Changes to an antibody Fv against an archaeal MOSC domain protein

The target is a MOSC domain-containing protein from Archaea: MKDMQGSIVGLFASPTGGVPKRFVEHLQVTFNGCIGDRQNDRKHHGGPSRAVCLLTSDVLEELRAEGHPIEGGTTGENMLIAGIPRTLLDVGAVIKTKDVTLRITSDAPPCKTIKASFVDGRFKSLSHKREAQTTRWYAEVLKEGTLHTNEAIHIEPIN

The starting Fv, with its heavy chain (HC) and light chain (LC) each numbered sequentially: VH: QVQLQQPGAELVKPGTSMKLSCKASGYFFLLYAMHWVKQRPGQGLEWIGMIILTSGKTKYNENFKSKATLTVDKSSSTAYMQFSSLTSEDSAVYYCVRFPSIVFGGPDLHAYWGQGTTLTVSS VL: DIVLTQSPASLAVSLGQRATISCRASESLEQNGRNSLHWYQQKPGQPPKLLIFRASNRQSGIPVRFSGSGSRTDFTLTINPVEADDVATYYCHQDFRYTSTFGSGTKLEIK

Here is the predicted structure of the unmutated complex.
């Protein structure tokens, strides 16, 4: 119950595409993606089913403890969230803010565009296939709106 | 308002074990890792280790792996450091610390330190 | 682990003069043009206080007479002019990768 509420630690966009994505105070999300963010690989990173990329802060901290010099935004995520155990995030999980509703559609497999943020370029350390739940997530937008840094989020339980 | 509450002082005998507490308030406890730092009188700061509060995973300074065990009680928002078999070398101030979040291109938050627990190990 | 070598161990400076403290890292702390090296001030009986983050960025509320510089492996904290309130011990700190570590400290005193 208490584990279902968290907050947005950071929001990120890159108008020219690629990584790192830079911090923004707010991020407008549409059914087709984040305004001000260019997705360079539209085959694997874009479209309505992949409108928002999410990461949890506990995954970030674990990879840093393994020696990777990653920061929020350097793995290509749009949204860094905290206060939620990573085990509550899986395909079908619904994330709500005041104005926005997201649903997780898939894990976001790592690709070499993020490798500069990892020791010896070992970017596959951020992989659901290698270690379950140590991954970014793609989400579709169910309700459009604007996300705000430090805003509360709520995860609906998966039945 | 972020606070990390630690007991002010503890006096213990050599050879005992002990658990120091760090109670967090004013933020989402699971949001950040908790770090621990040792400082002997008149000496510098030594990082002991950290615990990731959602998973319980830890990382230790090599010099402290056999001395300290870090744990967390999520329900009470309290982190703990347990000592194995205390010696006079363990007499020091011990801090719990929440270091700033790391966000590319964004503002850094303040580091938050507990006031420290002064541990005295004496016969 | 990344070792931080801080010098000098102690420093006595006249009021109004410049104090310079150095910190050398055993490997580069730079990623994406940013350096994960921070400076703390500690007064007796108090926990450390953050002064400078990421080598050169002054924390909110810190006087402009504190400044940081350097990159990769060589970093400097400058206090200019030194005031009586600056009597303290100063530590460099890194949180780049592997483990978090501190320099050995520099004790600043007034002549």
């Amino acid at each position: 119950m208490k584990d279902m509420q968290g907050s947005i630690v950071g929001l990120f966009a890159s108008p020219t595409g690629g990584v790192p994505k830079r911090f923004v105070e707010h991020l407008q999300v549409t059914f087709n993606g984040c305004i001000g963010d260019r997705q360079n690989d539209r085959k694997h990173h874009g479209g309505p089913s992949r409108a928002v990329c999410l990461l949890t802060s506990d995954v970030l901290e674990e990879l840093r403890a393994e020696g990777h010099p990653i920061e929020g935004g350097t793995t290509g995520e749009n949204m860094l969230i905290a206060g939620i155990p990573r085990t509550l995030l899986d395909v079908g999980a619904v994330i709500k803010t005041k104005d926005v509703t997201l649903r997780i559609t898939s894990d976001a497999p790592p690709c070499k565009t993020i490798k500069a943020s990892f020791v010896d370029g070992r970017f596959k350390s951020l992989s659901h296939k290698r270690e379950a739940q140590t991954t970014r997530w793609y989400a579709e937008v169910l309700k459009e709106g604007t996300l705000h840094t430090n805003e509360a989020i709520h995860i609906e339980p998966i039945n | 308002q972020v606070q990390l509450q630690q007991p002010g002082a503890e006096l213990v005998k050599p050879g005992t074990s002990m658990k120091l507490s760090c109670k967090a308030s004013g933020y989402f406890f699971l949001l950040y890792a908790m770090h621990w730092v040792k400082q002997r009188p008149g000496q510098g700061l030594e990082w002991i280790g950290m615990i990731i509060l959602t998973s319980g995973k830890t990382k230790y300074n090599e010099n402290f792996k056999s001395k300290a065990t870090l744990t967390v009680d999520k329900s009470s928002s309290t982190a703990y450091m347990q000592f194995s078999s205390l010696t006079s070398e363990d007499s020091a101030v011990y801090y719990c610390v929440r270091f700033p979040s790391i966000v590319f291109g964004g503002p850094d938050l303040h580091a938050y330190w507990g006031q420290g627990t002064t541990l005295t190990v004496s016969s | 682990d990344i070792v931080l070598t801080q010098s000098p161990a102690s420093l006595a400076v006249s009021l109004g003069q410049r104090a310079t403290i150095s910190c050398r890292a055993s490997e580069s702390l730079e990623q994406n043009g940013r350096n994960s090296l921070h400076w703390y001030q500690q007064k007796p009986g108090q926990p450390p206080k953050l002064l400078i983050f990421r080598a050169s960025n002054r924390q909110s509320g810190i006087p402009v007479r504190f400044s940081g510089s350097g990159s990769r492996t060589d970093f400097t904290l400058t206090i200019n002019p030194v005031e009586a309130d600056d009597v303290a011990t100063y530590y460099c700190h890194q949180d780049f990768r592997y483990t978090s570590t501190f320099g050995s400290g520099t004790k600043l005193e007034i002549k």

All structures and binding outcomes here are computed predictions, with no experiment behind them.

1. How does predicted affinity respond to LC Arg34Leu, which replaces a CDR-L1 arginine salt-bridged to target Glu71? It falls sharply, and the starting design stays. The mutant cannot be placed on the target with confidence. Leucine offers neither a charge nor a hydrogen bond, so it is probably a poor neighbour for the carboxylate.

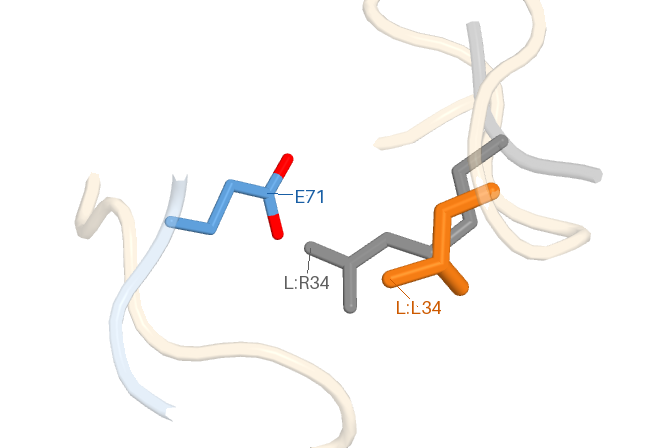
LC Arg34Leu near target Glu71, with the old side chain in gray, the new one in orange and the target in blue. These views use one predicted model apiece and draw its polar contacts as dashes; the discussion ignores those that don't recur across predictions.

2. LC Arg97 in CDR-L3 rests against target Gly67, so does LC Arg97Gln leave predicted binding better or worse? Worse, and the change is dropped. Glutamine still touches target Gly67 and hydrogen-bonds to its backbone, while HC Lys59 gains a hydrogen bond to the backbone of target Ala65. These added contacts do not explain the decline.

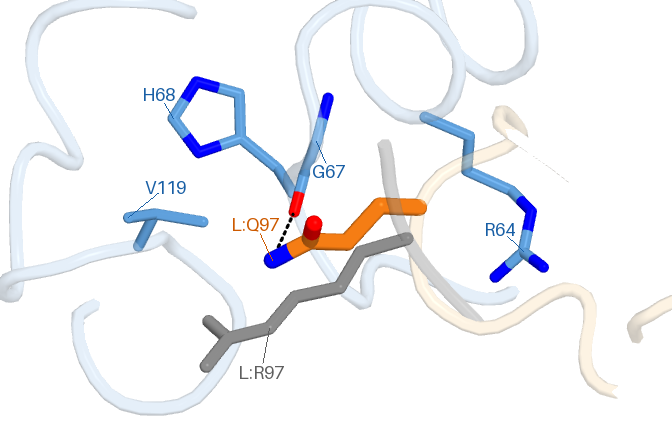
LC Arg97Gln with target Arg64, Gly67, His68 and Val119.

3. Is LC Arg97Ala, which shortens the same side chain beside target Gly67, affinity-enhancing, affinity-reducing or neutral? It is predicted to be affinity-reducing and is set aside. Alanine makes no lasting contact with the target. HC Phe28 also leaves target Ser7, and HC Lys57 loses its salt bridge to target Glu131. Arginine's reach or charge may help to seat the Fv.

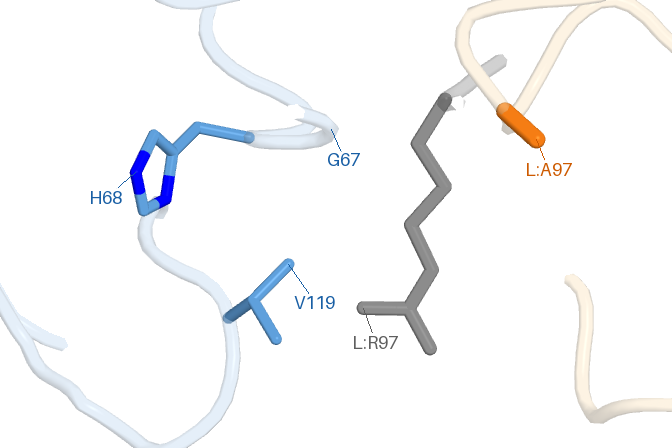
LC Arg97Ala with target Gly67, His68 and Val119.

4. Could HC Gly105Ile strengthen binding, where a CDR-H3 glycine only grazes target Arg22 and Phe23? No, predicted binding weakens, so glycine stays. Isoleucine merely brushes target Phe23, while HC Phe28, Ile102 and Val103 lose their contacts with target Ser7, Glu71 and Phe12, respectively. The branched side chain probably shifts the loop without adding useful packing.

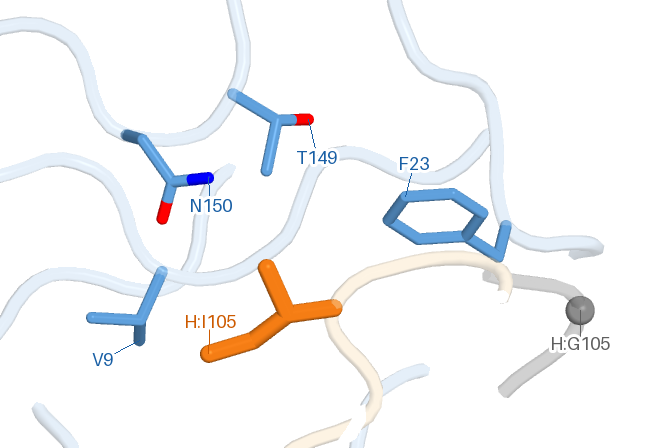
HC Gly105Ile, with the old binder laid onto the new pose, near target Val9, Phe23, Thr149 and Asn150.

5. What happens to predicted affinity with HC Gly106Trp, at the next glycine, which lightly touches target Phe23? It drops steeply, and the change is discarded. No reliable bound structure emerges. The loop may lack room for an indole ring, or may need a backbone shape that glycine adopts more easily.

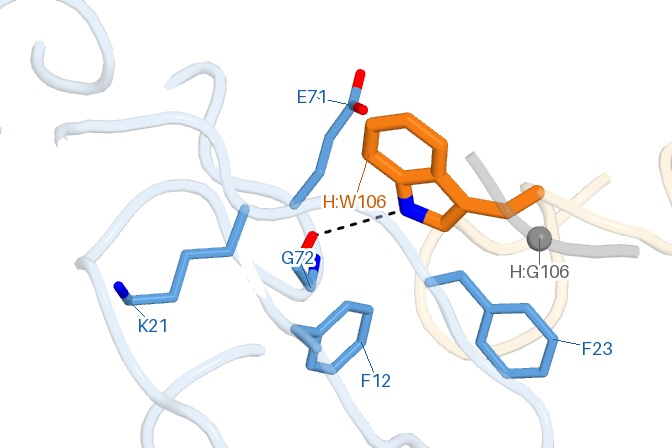
HC Gly106Trp with target Phe12, Lys21, Phe23, Glu71 and Gly72.

6. Does the Fv bind better or worse with HC Ser55Tyr, at a CDR-H2 serine that just reaches target Glu62? Far worse, by prediction, so the starting design remains the best so far. The modelled complex is too uncertain to yield contacts. A bulky ring plausibly crowds the loop against this acidic stretch of target helix.

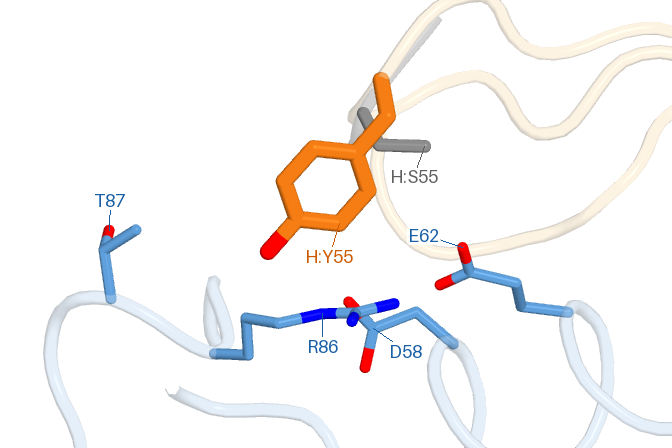
HC Ser55Tyr with target Asp58, Glu62, Arg86 and Thr87.

7. How should HC Ile102Lys be classed, given that this CDR-H3 isoleucine lies against target Arg64 and Glu71 and shares a backbone hydrogen bond with target Gly72? As affinity-enhancing in the prediction, and the mutant becomes the best design so far. Lysine keeps all those contacts, and HC Phe28 gains one with target Gln5. The lysine's long aliphatic stem probably stands in for isoleucine, while its charge may suit target Glu71 enough to offset the like charge of target Arg64 nearby. No salt bridge from the lysine appears in this mutant, however.

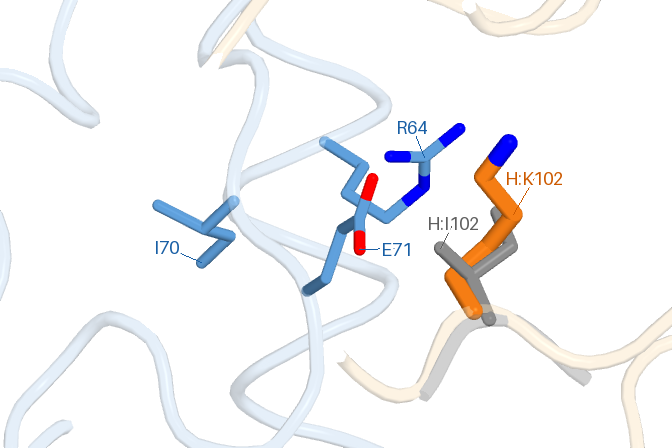
HC Ile102Lys with target Arg64, Ile70 and Glu71.

8. With HC Lys102 carried forward, could LC Arg97Pro boost binding, replacing an arginine that now touches target Gly67 and Val119? No, it is expected to reduce binding greatly, and arginine stays. Proline keeps only the contact with target Gly67. HC Lys59 gains a hydrogen bond to the backbone of target Ala65, but LC Gln31 loses its bond to the backbone of target Ala116, and LC Asn32 leaves target Pro20. Besides removing arginine's reach and charge, proline may distort CDR-L3 and disturb neighbouring CDR-L1.

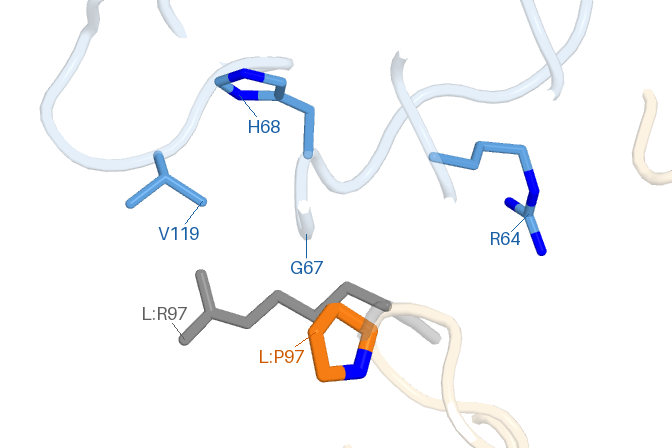
LC Arg97Pro with target Arg64, Gly67, His68 and Val119.

9. Which way does predicted affinity move with LC Tyr98Phe, which removes the hydroxyl from a CDR-L3 ring lying on target Gly67? It falls, and tyrosine is retained. Phenylalanine still meets target Gly67 and adds target Glu66, so lost packing is not an explanation. The hydroxyl may simply suit these polar surroundings better.

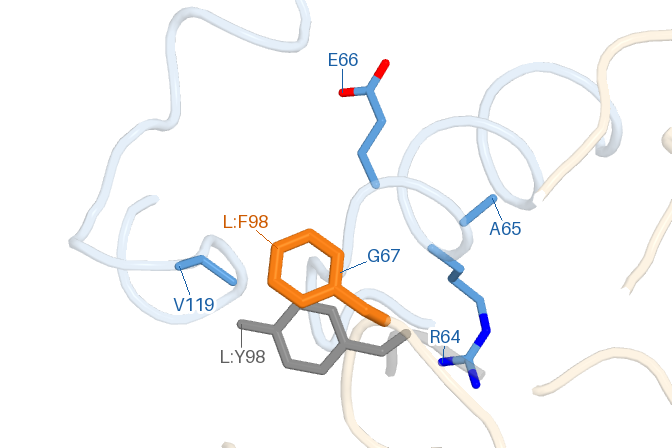
LC Tyr98Phe with target Arg64, Ala65, Glu66, Gly67 and Val119.

10. Is binding better or worse after HC Leu30Ile, where a CDR-H1 leucine sits against target Gly83? Predicted binding is worse, so leucine stays. Isoleucine hardly reaches that glycine, and HC Phe28, Thr54 and Lys59 lose their packing with target Gln5, Gly83 and Ala65, respectively. HC Met50 now meets target Ala65 and HC Ser55 hydrogen-bonds to target Glu62, without making up the difference. Branching nearer the backbone probably spoils the fit.

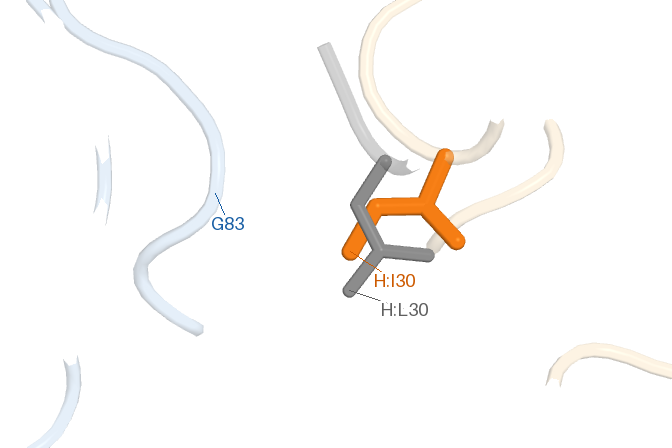
HC Leu30Ile with target Gly83.

11. HC Phe104 in CDR-H3 lies against target Pro20 and Arg22, its backbone hydrogen-bonded to those of target Phe23 and Gly72. Does HC Phe104Gln enhance affinity, reduce it or leave it level? It strongly reduces predicted affinity and is not kept. No dependable binding mode is found. The ring probably anchors the loop so that those backbone bonds line up, which a flexible polar side chain would do poorly.

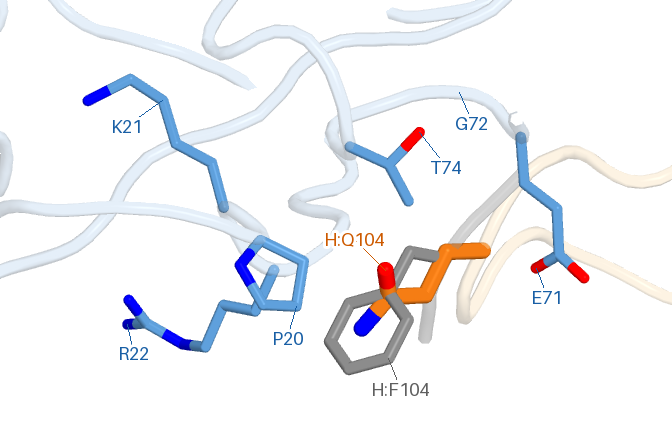
HC Phe104Gln with target Pro20, Arg22, Gly72 and Thr74.

12. Could LC Asp95Val tighten binding, at a CDR-L3 residue whose backbone hydrogen-bonds to target Arg64? No, predicted binding is much weaker, and aspartate stays. The mutant has no trustworthy placement on the target. A backbone contact alone does not explain this, but aspartate may shape the loop or complement the nearby positive charge in ways valine cannot.

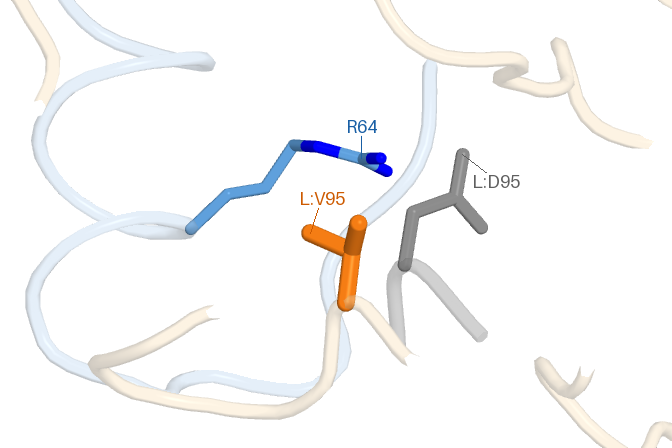
LC Asp95Val with target Arg64.

13. What does HC Phe104Arg do to predicted affinity, replacing the ring that rests on target Pro20 and Arg22? It lowers it sharply, and phenylalanine is kept. As with glutamine, the complex cannot be modelled confidently. Arginine would bring a positive charge near target Arg22, but the likelier cause common to both mutants is loss of the hydrophobic ring.

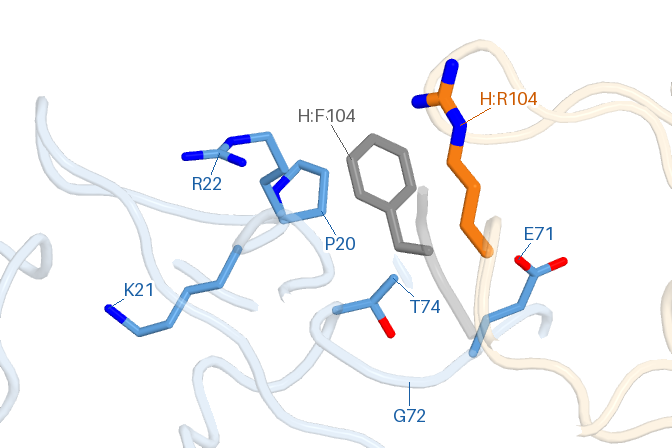
HC Phe104Arg with target Pro20, Lys21, Arg22 and Glu71.

14. LC Phe96 in CDR-L3 covers target Pro69, and its backbone hydrogen-bonds to target Arg64. With LC Phe96Ile, is the Fv expected to hold the target more or less tightly than the best design so far? Much less tightly, as computed, and the change is dropped. Isoleucine holds no consistent target contact, and HC Phe28, Ile52 and Thr54 come away from target Gln5, Asp58 and Gly83, respectively. Aromatic rings stack well on proline, and this pairing may steady the whole Fv.

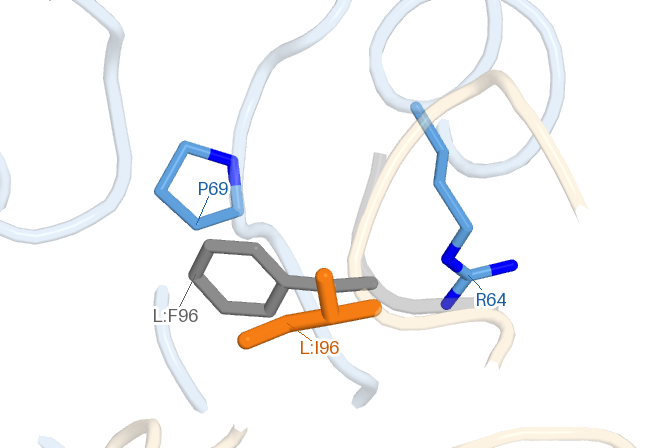
LC Phe96Ile with target Arg64 and Pro69.

15. Is HC Leu30Glu, which swaps the leucine on target Gly83 for an acid, enhancing, reducing or neutral for affinity? It is predicted to be affinity-reducing, and the best design so far is unchanged. Glutamate only skims target Gly83, as isoleucine does. Both mutants suggest that leucine's particular shape matters against this exposed piece of backbone.

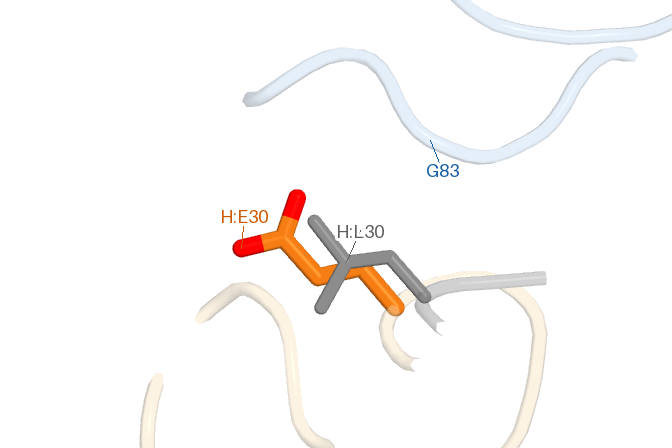
HC Leu30Glu with target Gly83.

16. Could LC Asn32Tyr boost binding, at a CDR-L1 asparagine in contact with target Pro20? Yes, predicted binding improves, and the change joins HC Ile102Lys in the best design so far. Tyrosine spreads across target Pro20, Thr74, Ala116 and Ser117, hydrogen-bonding to that serine's side chain and backbone. HC Phe104 gains contact with target Thr74, and LC Gln31 bonds to the backbone of target Ser117. This broader fit probably outweighs the costs: HC Phe28 leaves target Gln5, and LC Arg34 loses its salt bridge to target Glu71 and ends up near target Arg22.

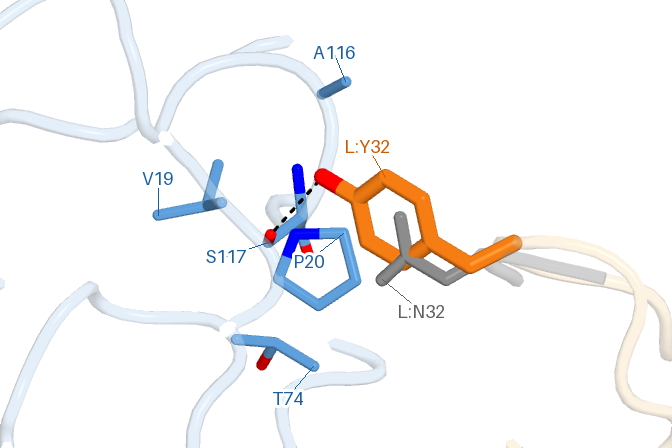
LC Asn32Tyr with target Val19, Pro20, Thr74, Ala116 and Ser117.

17. How does predicted affinity change with LC Arg34Gln, now that this arginine sits close to the like charge of target Arg22? It rises, and the change is kept. Glutamine hydrogen-bonds to target Glu71. It probably relieves the repulsion while still giving the carboxylate a polar partner, which leucine cannot do. Leucine, though, replaces an intact salt bridge in the starting design, so the two mutants are not directly comparable.

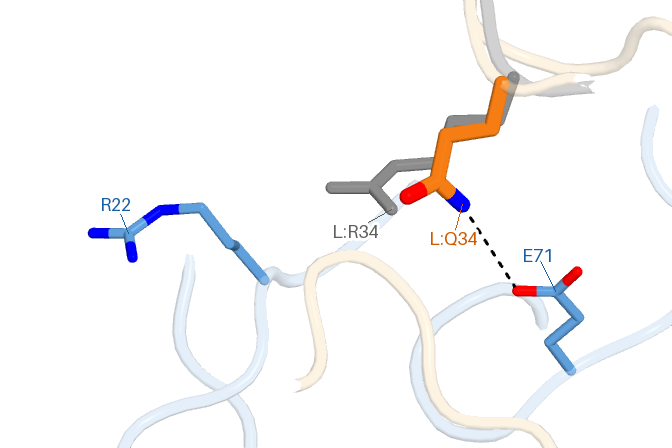
LC Arg34Gln with target Arg22 and Glu71.

The best design overall carries HC Ile102Lys and LC Asn32Tyr/Arg34Gln. Its modelled interface is confident, and it is predicted to bind far better than the start. Its sequence is: VH: QVQLQQPGAELVKPGTSMKLSCKASGYFFLLYAMHWVKQRPGQGLEWIGMIILTSGKTKYNENFKSKATLTVDKSSSTAYMQFSSLTSEDSAVYYCVRFPSKVFGGPDLHAYWGQGTTLTVSS VL: DIVLTQSPASLAVSLGQRATISCRASESLEQYGQNSLHWYQQKPGQPPKLLIFRASNRQSGIPVRFSGSGSRTDFTLTINPVEADDVATYYCHQDFRYTSTFGSGTKLEIK

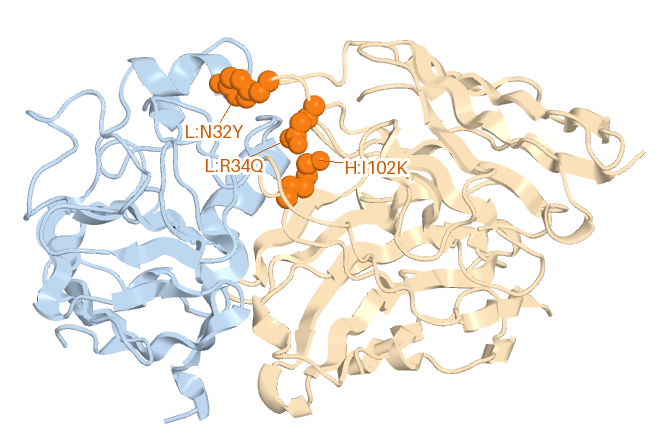
The whole final complex, with the target in pale blue, the binder in pale orange and the side chains that differ from the start as orange spheres.

What does this target want from a binder? The predictions favor aromatic rings against its loop prolines: HC Phe104 on target Pro20, LC Phe96 on target Pro69, and LC Tyr32 reaching from target Pro20 to a hydrogen bond with target Ser117. Around target Glu71 they favor polar partners. In the final model, HC Lys102 and LC Arg54 form salt bridges with it, while at LC position 34 neutral glutamine does better than arginine once LC Tyr32 is present.

The predictions also favor keeping HC Leu30 against target Gly83, LC Asp95 by target Arg64, and LC Arg97 and Tyr98 over target Gly67. HC Ile52, Thr54 and Lys57 meet the acidic helix bearing target Asp58 and Glu62, though no mutant tests them.

The changes to avoid, by these predictions, are bulky side chains at HC Ser55, Gly105 and Gly106, loss of the ring at HC Phe104 or LC Phe96, aliphatic replacements at LC positions 34 and 95, and proline at LC position 97. Even changes as mild as HC Leu30Ile and LC Tyr98Phe lower predicted affinity, so a similar side chain is not necessarily a safe substitute.